Mutating an antibody Fv against a winged helix DNA-binding domain-containing protein

Target, winged helix DNA-binding domain-containing protein: MGKEPDSDFNIEALDDVIHGRLRLGIMAFLSTAESADFTLLKNRLQATDGNLSVQLRKLEEAGYVAIDKAFVGKKPLTTVTLSDAGRTAYIGYLDAMRKLIADSGG

Starting Fv, numbered sequentially along each chain: VH: QVQLVQSGAEVKKPGASVKVSCKAFGYTNLKDLLHWVRQAPGQGLEWVGWIPLLRGFTNYAQKFQGRVTMTRDTSISTAYMELSRLRSDDTAVYYCARNEGQSSANNRLDYWGQGTMVTVSS VL: DIQMTQSPSSVSASVGDRVTIACRASQSISNRLNWYQQRPGKAPQLLIYAATNLQSGVPSRFSGSGSGTDFTLTINSLQPEDFATYYCQQHHQSTYTFGGGTKLEIK

The two are predicted to dock like this:
């Protein structure tokens, strides 16, 4: 039994910064891990360096992740951390998706 | 340096609403969060909620859900907290505070407003 | 909800003393714990973040330790300006809870 879209589902709650395959994957991973280095994310999500960098920049510009570039000894290390705004937006995205699935799963 | 300046003291009757403002001066990052924290006379600190300055959802403590609304006007660097259906136990100083850290690992409230006394009395 | 229990609720001490204040979380919060000082009539001020990191401008006589569920704020060699109320605050997974506070009074 489905529900009327206007009562339960709002398409604008599907955050368009999160609604992308790699960006959703990044947010999903960080929601559990909170932070990860670039190499870990690249390998886990099977991404290229260039594509991952572009998607992380989009998330950073939205305020959903913080990117810290530092050195451990002499080795460069890029660490990506989920922000409070990003966590809350991800939860909102998941809630919107649950409503969409409930309407469709009839 | 960042400075947070809040609106003046308010006296309200039970059942009314109050809207407190918090204006930021100096460098502010639109990715920062603005928190509201209250303190009843002689009591401890109680988190009310936060609002992202750029985008995203507000986050309210469950105790205040349904009675509090947080908004912002980025064109004048000002955030607002409105509390409705006031009761005498809402009498408190209400602080705004900036969360400097972008990542959740380093979140902290490093700059605080001066506080706004809200008194709810019959 | 993550509950934060501070102890003691108050402590009396003299200038020059060493004081420790404890904060316990109801579940692991990793190092997501901050400490604040509030002098009478003033807004709180940040002392320690991420359990152990001293905020810029805070005297080195303050230190924080702990992780997981048990945390401690230590003040070495108390000064007159340190008599205030101290709060811990957790921020694990974007939730925010303050401890009940510890009032540090002159003996």
């Amino acid at each position: 039994m489905g529900k009327e879209p206007d009562s339960d589902f709002n398409i604008e709650a599907l955050d368009d910064v999160i609604h992308g395959r790699l960006r959703l994957g990044i947010m999903a991973f960080l929601s559990t891990a909170e932070s990860a280095d670039f190499t870990l994310l690249k390998n886990r999500l099977q991404a290229t360096d260039g594509n991952l960098s572009v998607q992380l920049r989009k998330l950073e510009e939205a305020g959903y992740v913080a990117i810290d570039k530092a050195f451990v000894g002499k080795k460069p290390l890029t660490t990506v951390t989920l922000s409070d705004a990003g966590r809350t937006a991800y939860i909102g995205y998941l809630d919107a998706m649950r409503k969409l699935i409930a309407d469709s799963g009839g | 340096q960042v400075q947070l300046v809040q609106s003046g003291a308010e006296v309200k009757k039970p059942g009314a609403s109050v809207k407190v403002s918090c204006k930021a001066f100096g460098y502010t990052n639109l990715k920062d969060l603005l928190h509201w924290v209250r303190q009843a006379p002689g009591q401890g600190l109680e988190w009310v909620g936060w609002i992202p300055l750029l985008r995203g959802f507000t986050n309210y403590a469950q105790k205040f859900q349904g009675r509090v609304t947080m908004t912002r006007d980025t064109s004048i660097s000002t955030a607002y907290m409105e509390l409705s259906r006031l009761r005498s136990d809402d009498t408190a100083v209400y602080y705004c505070a900036r969360n400097e850290g972008q990542s959740s690992a380093n979140n902290r409230l490093d700059y605080w407003g001066q506080g706004t006394m809200v008194t709810v009395s019959s | 909800d993550i509950q934060m229990t501070q102890s003691p609720s108050s402590v009396s001490a003299s200038v020059g003393d060493r004081v420790t204040i404890a904060c316990r979380a109801s579940q692991s919060i990793s190092n997501r714990l901050n400490w604040y000082q509030q002098r009478p009539g003033k807004a709180p001020q940040l002392l320690i973040y991420a359990a152990t990191n001293l905020q810029s401008g805070v005297p080195s006589r303050f230190s924080g330790s702990g992780s997981g569920t048990d945390f401690t704020l230590t003040i070495n060699s108390l000064q007159p300006e340190d008599f205030a109320t101290y709060y811990c605050q957790q921020h694990h997974q974007s939730t925010y809870t303050f401890g009940g506070g510890t009032k540090l009074e002159i003996k």

All structures and binding outcomes here are computed predictions rather than measurements.

Variant 1. Problem: Light Y96 lies against target D84 and hydrogen-bonds to it. Following Y96R, how does binding compare with the starting design? Solution: It is predicted to be far worse, and no reliable binding mode emerges. Arginine could complement the acid's charge, so the tyrosine's shape and hydroxyl placement probably matter more.

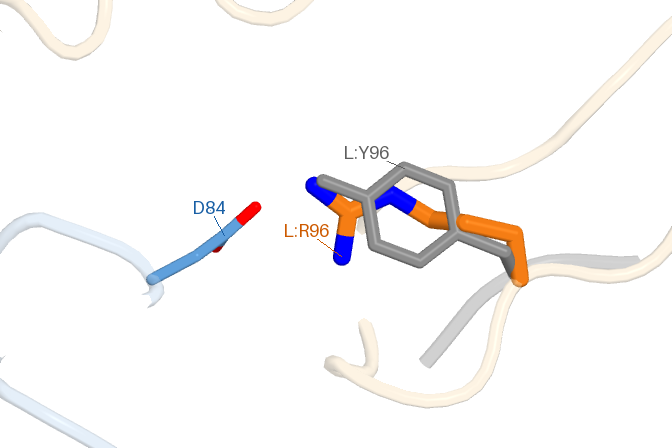
Light Y96R on the parent's pose near target D84, with the old side chain gray, the new one orange and target residues blue. Throughout, dashed lines are the polar contacts of just the one model drawn; the text counts only contacts that most of the models share.

Variant 2. Problem: Heavy P52 only grazes target A85. Is P52H harmful or helpful to the complex? Solution: It is predicted to help, and joins the parent sequence, the best design so far. Histidine rests against A85, probably filling space that proline leaves open. Among other shifts, heavy K31 gains a salt bridge to target E60, while light S94 loses a hydrogen bond to target D84.

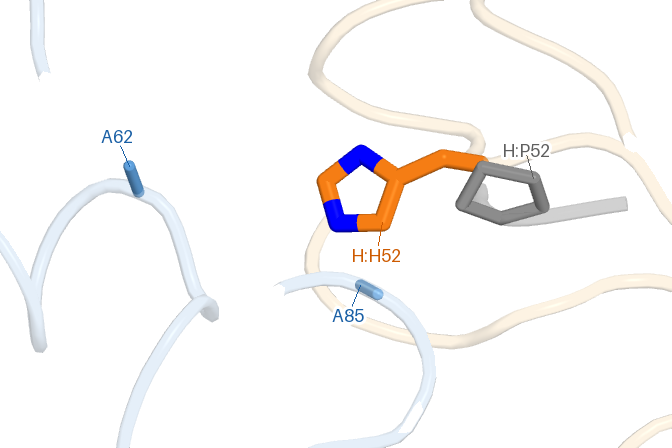
Heavy P52H with target A62 and A85.

Variant 3. Problem: Light Q93 brushes target R87. Is Q93K predicted to strengthen or weaken binding? Solution: Neither; predicted binding stays about the same, and the parent sequence stands. Lysine only skims target E34 and R87, probably too lightly for its charge to count.

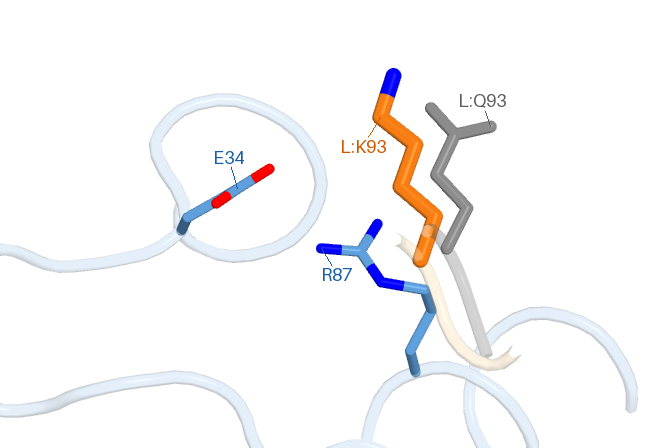
Light Q93K with target E34 and R87.

Variant 4. Problem: Heavy R55 forms salt bridges with target D15 and D16, and both touches and hydrogen-bonds to target Y64. Could R55W weaken the interaction? Solution: Yes, it is expected to weaken it greatly. No dependable complex is modelled, plausibly because a bulky, neutral ring cannot pair with the two acids.

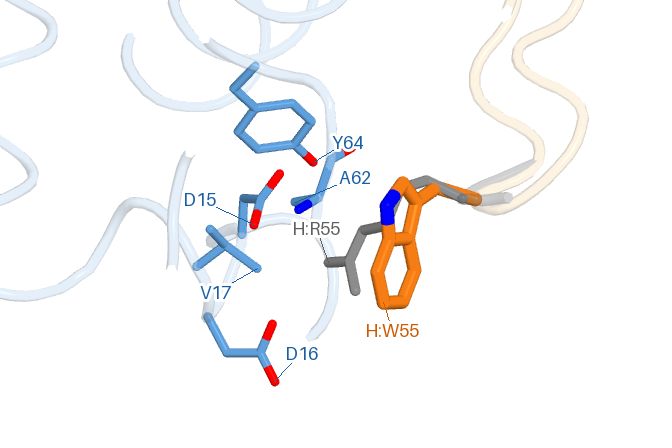
Heavy R55W on the parent's pose near target D15, D16 and Y64.

Variant 5. Problem: Heavy S104 has no stable contact, heavy N107 hydrogen-bonds to target D84, and light S94 sits against D84, bonding to its backbone. Following heavy S104W, heavy N107K and light S94Q, how does binding compare? Solution: It is predicted to be far worse than the parent's, with no convincing fit. Larger side chains may crowd the D84 region, but no single mutation can be blamed.

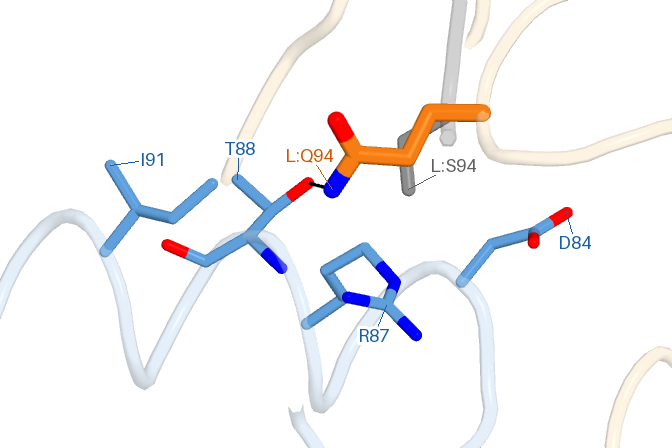
Light S94Q with target D84, R87 and T88.

Variant 6. Problem: Light Q93 makes only marginal contact with target R87. Is Q93M harmful or helpful? Solution: Neither; it is predicted to be roughly neutral and is not kept. Methionine settles against R87 and light S94 regains a hydrogen bond to target D84, apparently to little effect.

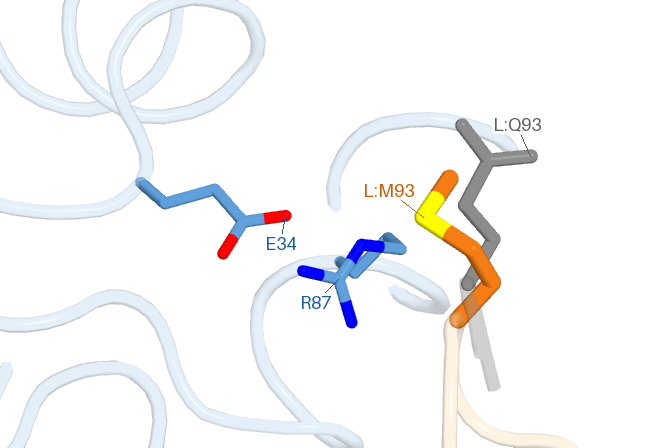
Light Q93M with target E34 and R87.

Variant 7. Problem: Heavy Q102 grazes target S83, D84 and A85, heavy N107 hydrogen-bonds to D84, and light Q93 brushes target R87. Are heavy Q102I, heavy N107S and light Q93N together predicted to strengthen or weaken binding? Solution: Neither; predicted binding is similar, so the parent sequence stays. Serine preserves the D84 bond, which may explain the tolerance, and the other two new residues make only faint contact. Heavy S104 gains a backbone hydrogen bond with target L82 and contact with S83, without net benefit.

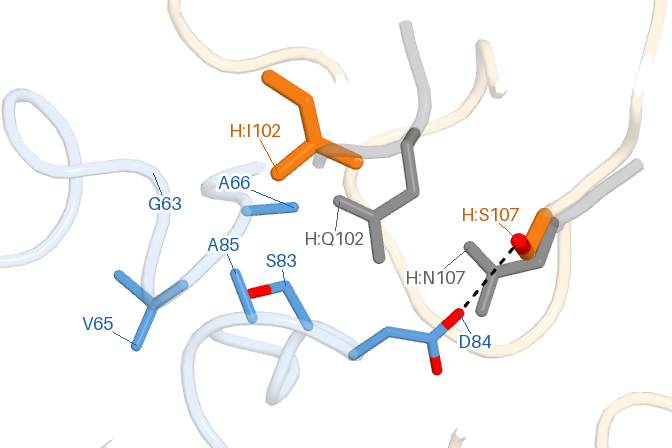
Heavy Q102I and N107S with target A66, S83, D84 and A85.

Variant 8. Problem: Heavy S103 skims target A66, heavy S104 lacks a stable contact, and light Y96 hydrogen-bonds to target D84. Could heavy S103Q, heavy S104R and light Y96F weaken the interaction? Solution: Yes, a large loss is predicted, with no reliable placement on the target. Phenylalanine lacks the hydroxyl that bonds to D84, a plausible cause that this combination cannot isolate.

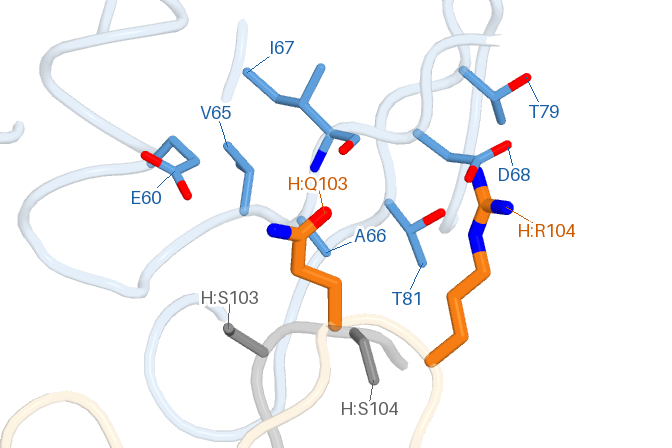
Heavy S103Q and S104R on the parent's pose near target A66, D68 and T81.

Variant 9. Problem: Heavy K31 forms a salt bridge with target E60, hydrogen-bonds to its backbone, and lies along target E61 and G63. Following K31H, how does binding compare? Solution: It is predicted to be far worse, and no trustworthy complex emerges. Histidine, shorter and mostly uncharged, probably cannot reach or satisfy this acidic patch.

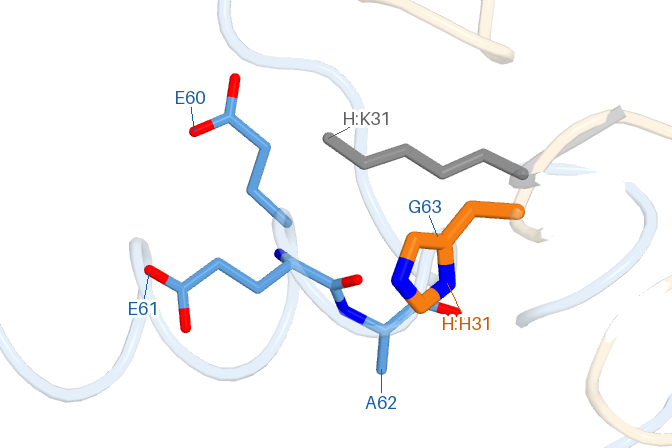
Heavy K31H with target E60, E61 and G63.

Variant 10. Problem: Heavy R55 pairs with target D15 and D16 and hydrogen-bonds to target Y64. Is R55Y harmful or helpful? Solution: It is predicted to be very harmful, leaving the binding mode uncertain. Tyrosine can hydrogen-bond, but like tryptophan it is neutral, which suggests that this site needs arginine's charge and flexible reach.

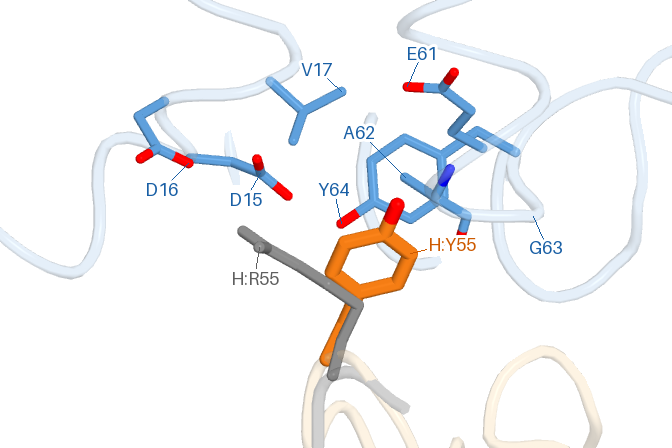
Heavy R55Y on the parent's pose near target D15, D16 and Y64.

Variant 11. Problem: Heavy A105 has no consistent target contact. Is A105L predicted to strengthen or weaken binding? Solution: Neither; predicted binding holds level, and the parent sequence is retained. Leucine reaches target A66 and heavy W50 regains contact with target D84, but the added packing seems to contribute little.

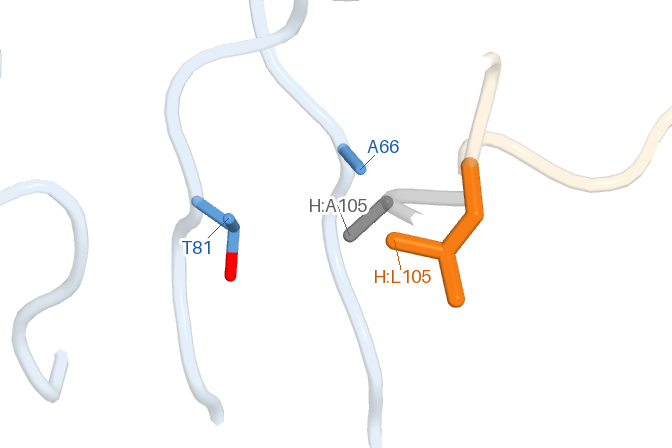
Heavy A105L with target A66 and T81.

Variant 12. Problem: Heavy S104 has no regular partner on the target. Could S104R alone weaken the interaction? Solution: Unlikely; predicted binding stays similar, and the mutation is not kept. Arginine merely brushes target T81. This suggests that the loss in variant 8 involves heavy S103Q, light Y96F or the combination.

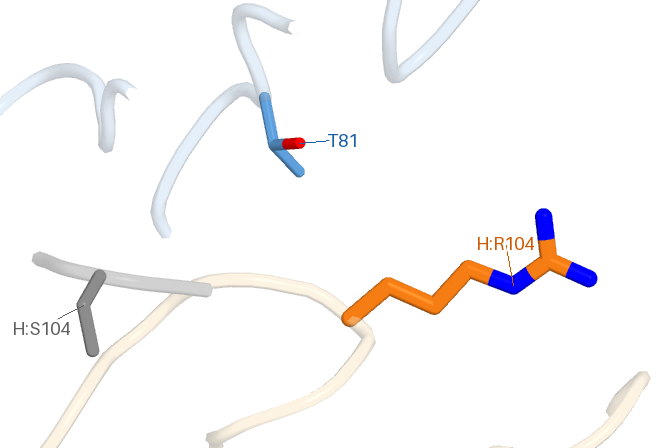
Heavy S104R near target T81, with the parent laid onto the variant's pose.

Variant 13. Problem: Heavy N59 lightly touches target T88. Following N59S, how does binding compare? Solution: The variant is predicted to bind comparably, leaving the parent sequence in place. The shorter serine makes no lasting contact, so the original touch is probably dispensable.

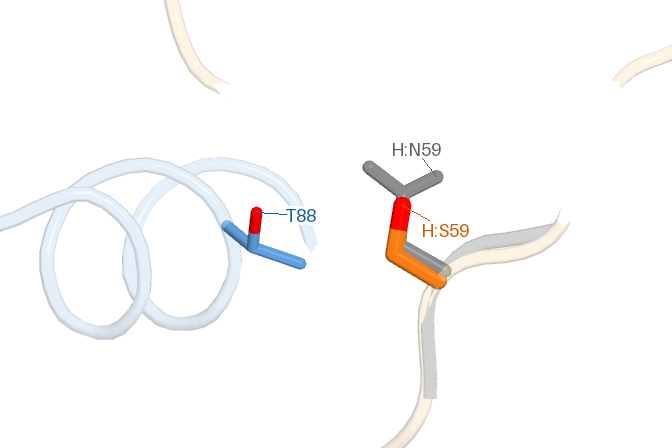
Heavy N59S with target T88.

Variant 14. Problem: Heavy A105 has no stable contact, light Q93 grazes target R87, and light S94 sits against target D84, bonding to its backbone. Are heavy A105L, light Q93N and light S94G together harmful or helpful? Solution: They are predicted to help, and all three enter the parent sequence. Leucine meets target A66 and T81 and forms a backbone-to-backbone hydrogen bond with D84. Asparagine rests against R87, while glycine only skims target D84 and T88. Light H91 replaces heavy N107 as a hydrogen-bond partner of D84, and light R32 comes near the like-charged R87. Since A105L alone is neutral, the loops may be resettling together, perhaps eased by glycine, but no one mutation earns the credit.

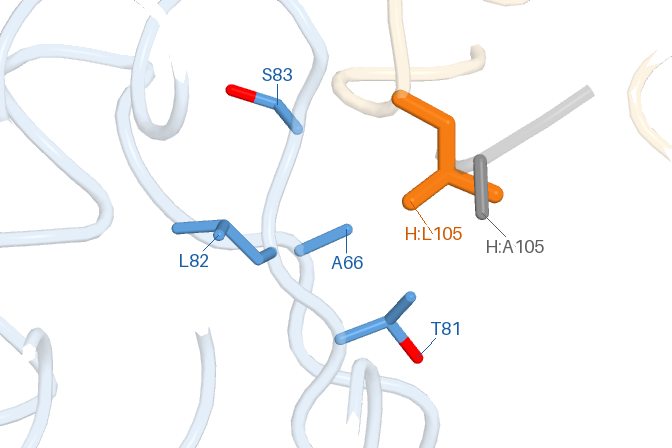
Heavy A105L with target A66, T81, L82 and S83.

Variant 15. Problem: Heavy Q102 now has no persistent target contact. Is Q102I predicted to strengthen or weaken binding? Solution: It is predicted to weaken it, and is dropped. Isoleucine has no stable contact either, so the effect is probably indirect. Heavy K31 loses its salt bridge to target E60, and heavy L105 and light H91 lose their hydrogen bonds to target D84. Renewed contacts from heavy N107 to D84 and heavy H52 to target A85 apparently do not compensate.

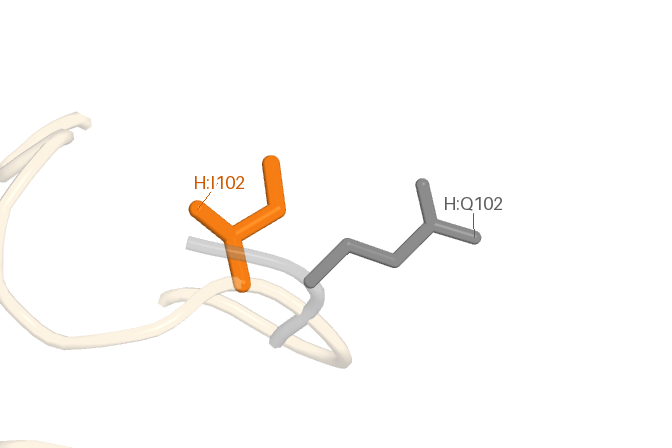
Heavy Q102I, with no target residue near enough to draw.

Variant 16. Problem: Heavy F57 lies against target Y64, A85 and A89. Could F57V weaken the interaction? Solution: Unlikely; it is predicted to strengthen it greatly, and is carried forward. Valine nestles against target T88 and A89, heavy W50 gains contact with target D84 and A85, and heavy H52 with A85. H52 loses a hydrogen bond to the backbone of target A62, and heavy L105 leaves target A66 and T81. The smaller side chain probably lets its neighbors sit closer to the target helix.

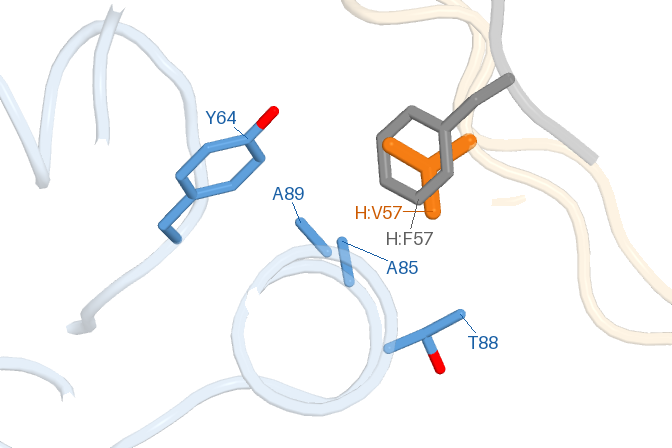
Heavy F57V with target Y64, A85, T88 and A89.

The best design overall carries heavy P52H, F57V and A105L with light Q93N and S94G, and is predicted to bind far better than the start.

Final sequence: VH: QVQLVQSGAEVKKPGASVKVSCKAFGYTNLKDLLHWVRQAPGQGLEWVGWIHLLRGVTNYAQKFQGRVTMTRDTSISTAYMELSRLRSDDTAVYYCARNEGQSSLNNRLDYWGQGTMVTVSS VL: DIQMTQSPSSVSASVGDRVTIACRASQSISNRLNWYQQRPGKAPQLLIYAATNLQSGVPSRFSGSGSGTDFTLTINSLQPEDFATYYCQQHHNGTYTFGGGTKLEIK

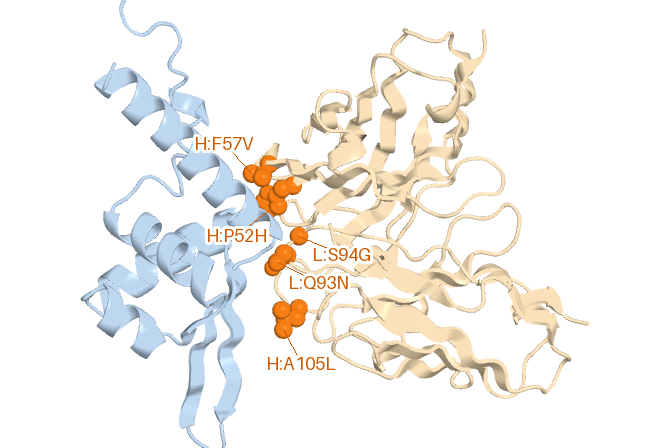
The whole final complex, with the target pale blue, the binder pale orange and side chains that differ from the start as orange spheres.

Against this target, the predictions favor long, positive side chains facing its acids: heavy R55 at target D15 and D16, and heavy K31 at target E60, although only the bond to E60's backbone persists in the final model. Light R32 also pairs with target E34, but its importance is untested. Target D84 is met by hydrogen-bond donors, light Y96 and heavy N107. Along the helix from target D84 to A89, the predictions favor close packing by heavy W50 and H52 beside a compact hydrophobic residue at heavy 57.

Single mutations at light 93 and heavy 59, 104 and 105 change little, while heavy L105 with light N93 and G94 is favored as a set. The predictions argue against aromatic rings at heavy 31 or 55, arginine at light 96, and enlarging heavy 104, heavy 107 and light 94 together. They also disfavor isoleucine at heavy 102 once the favored set is in place.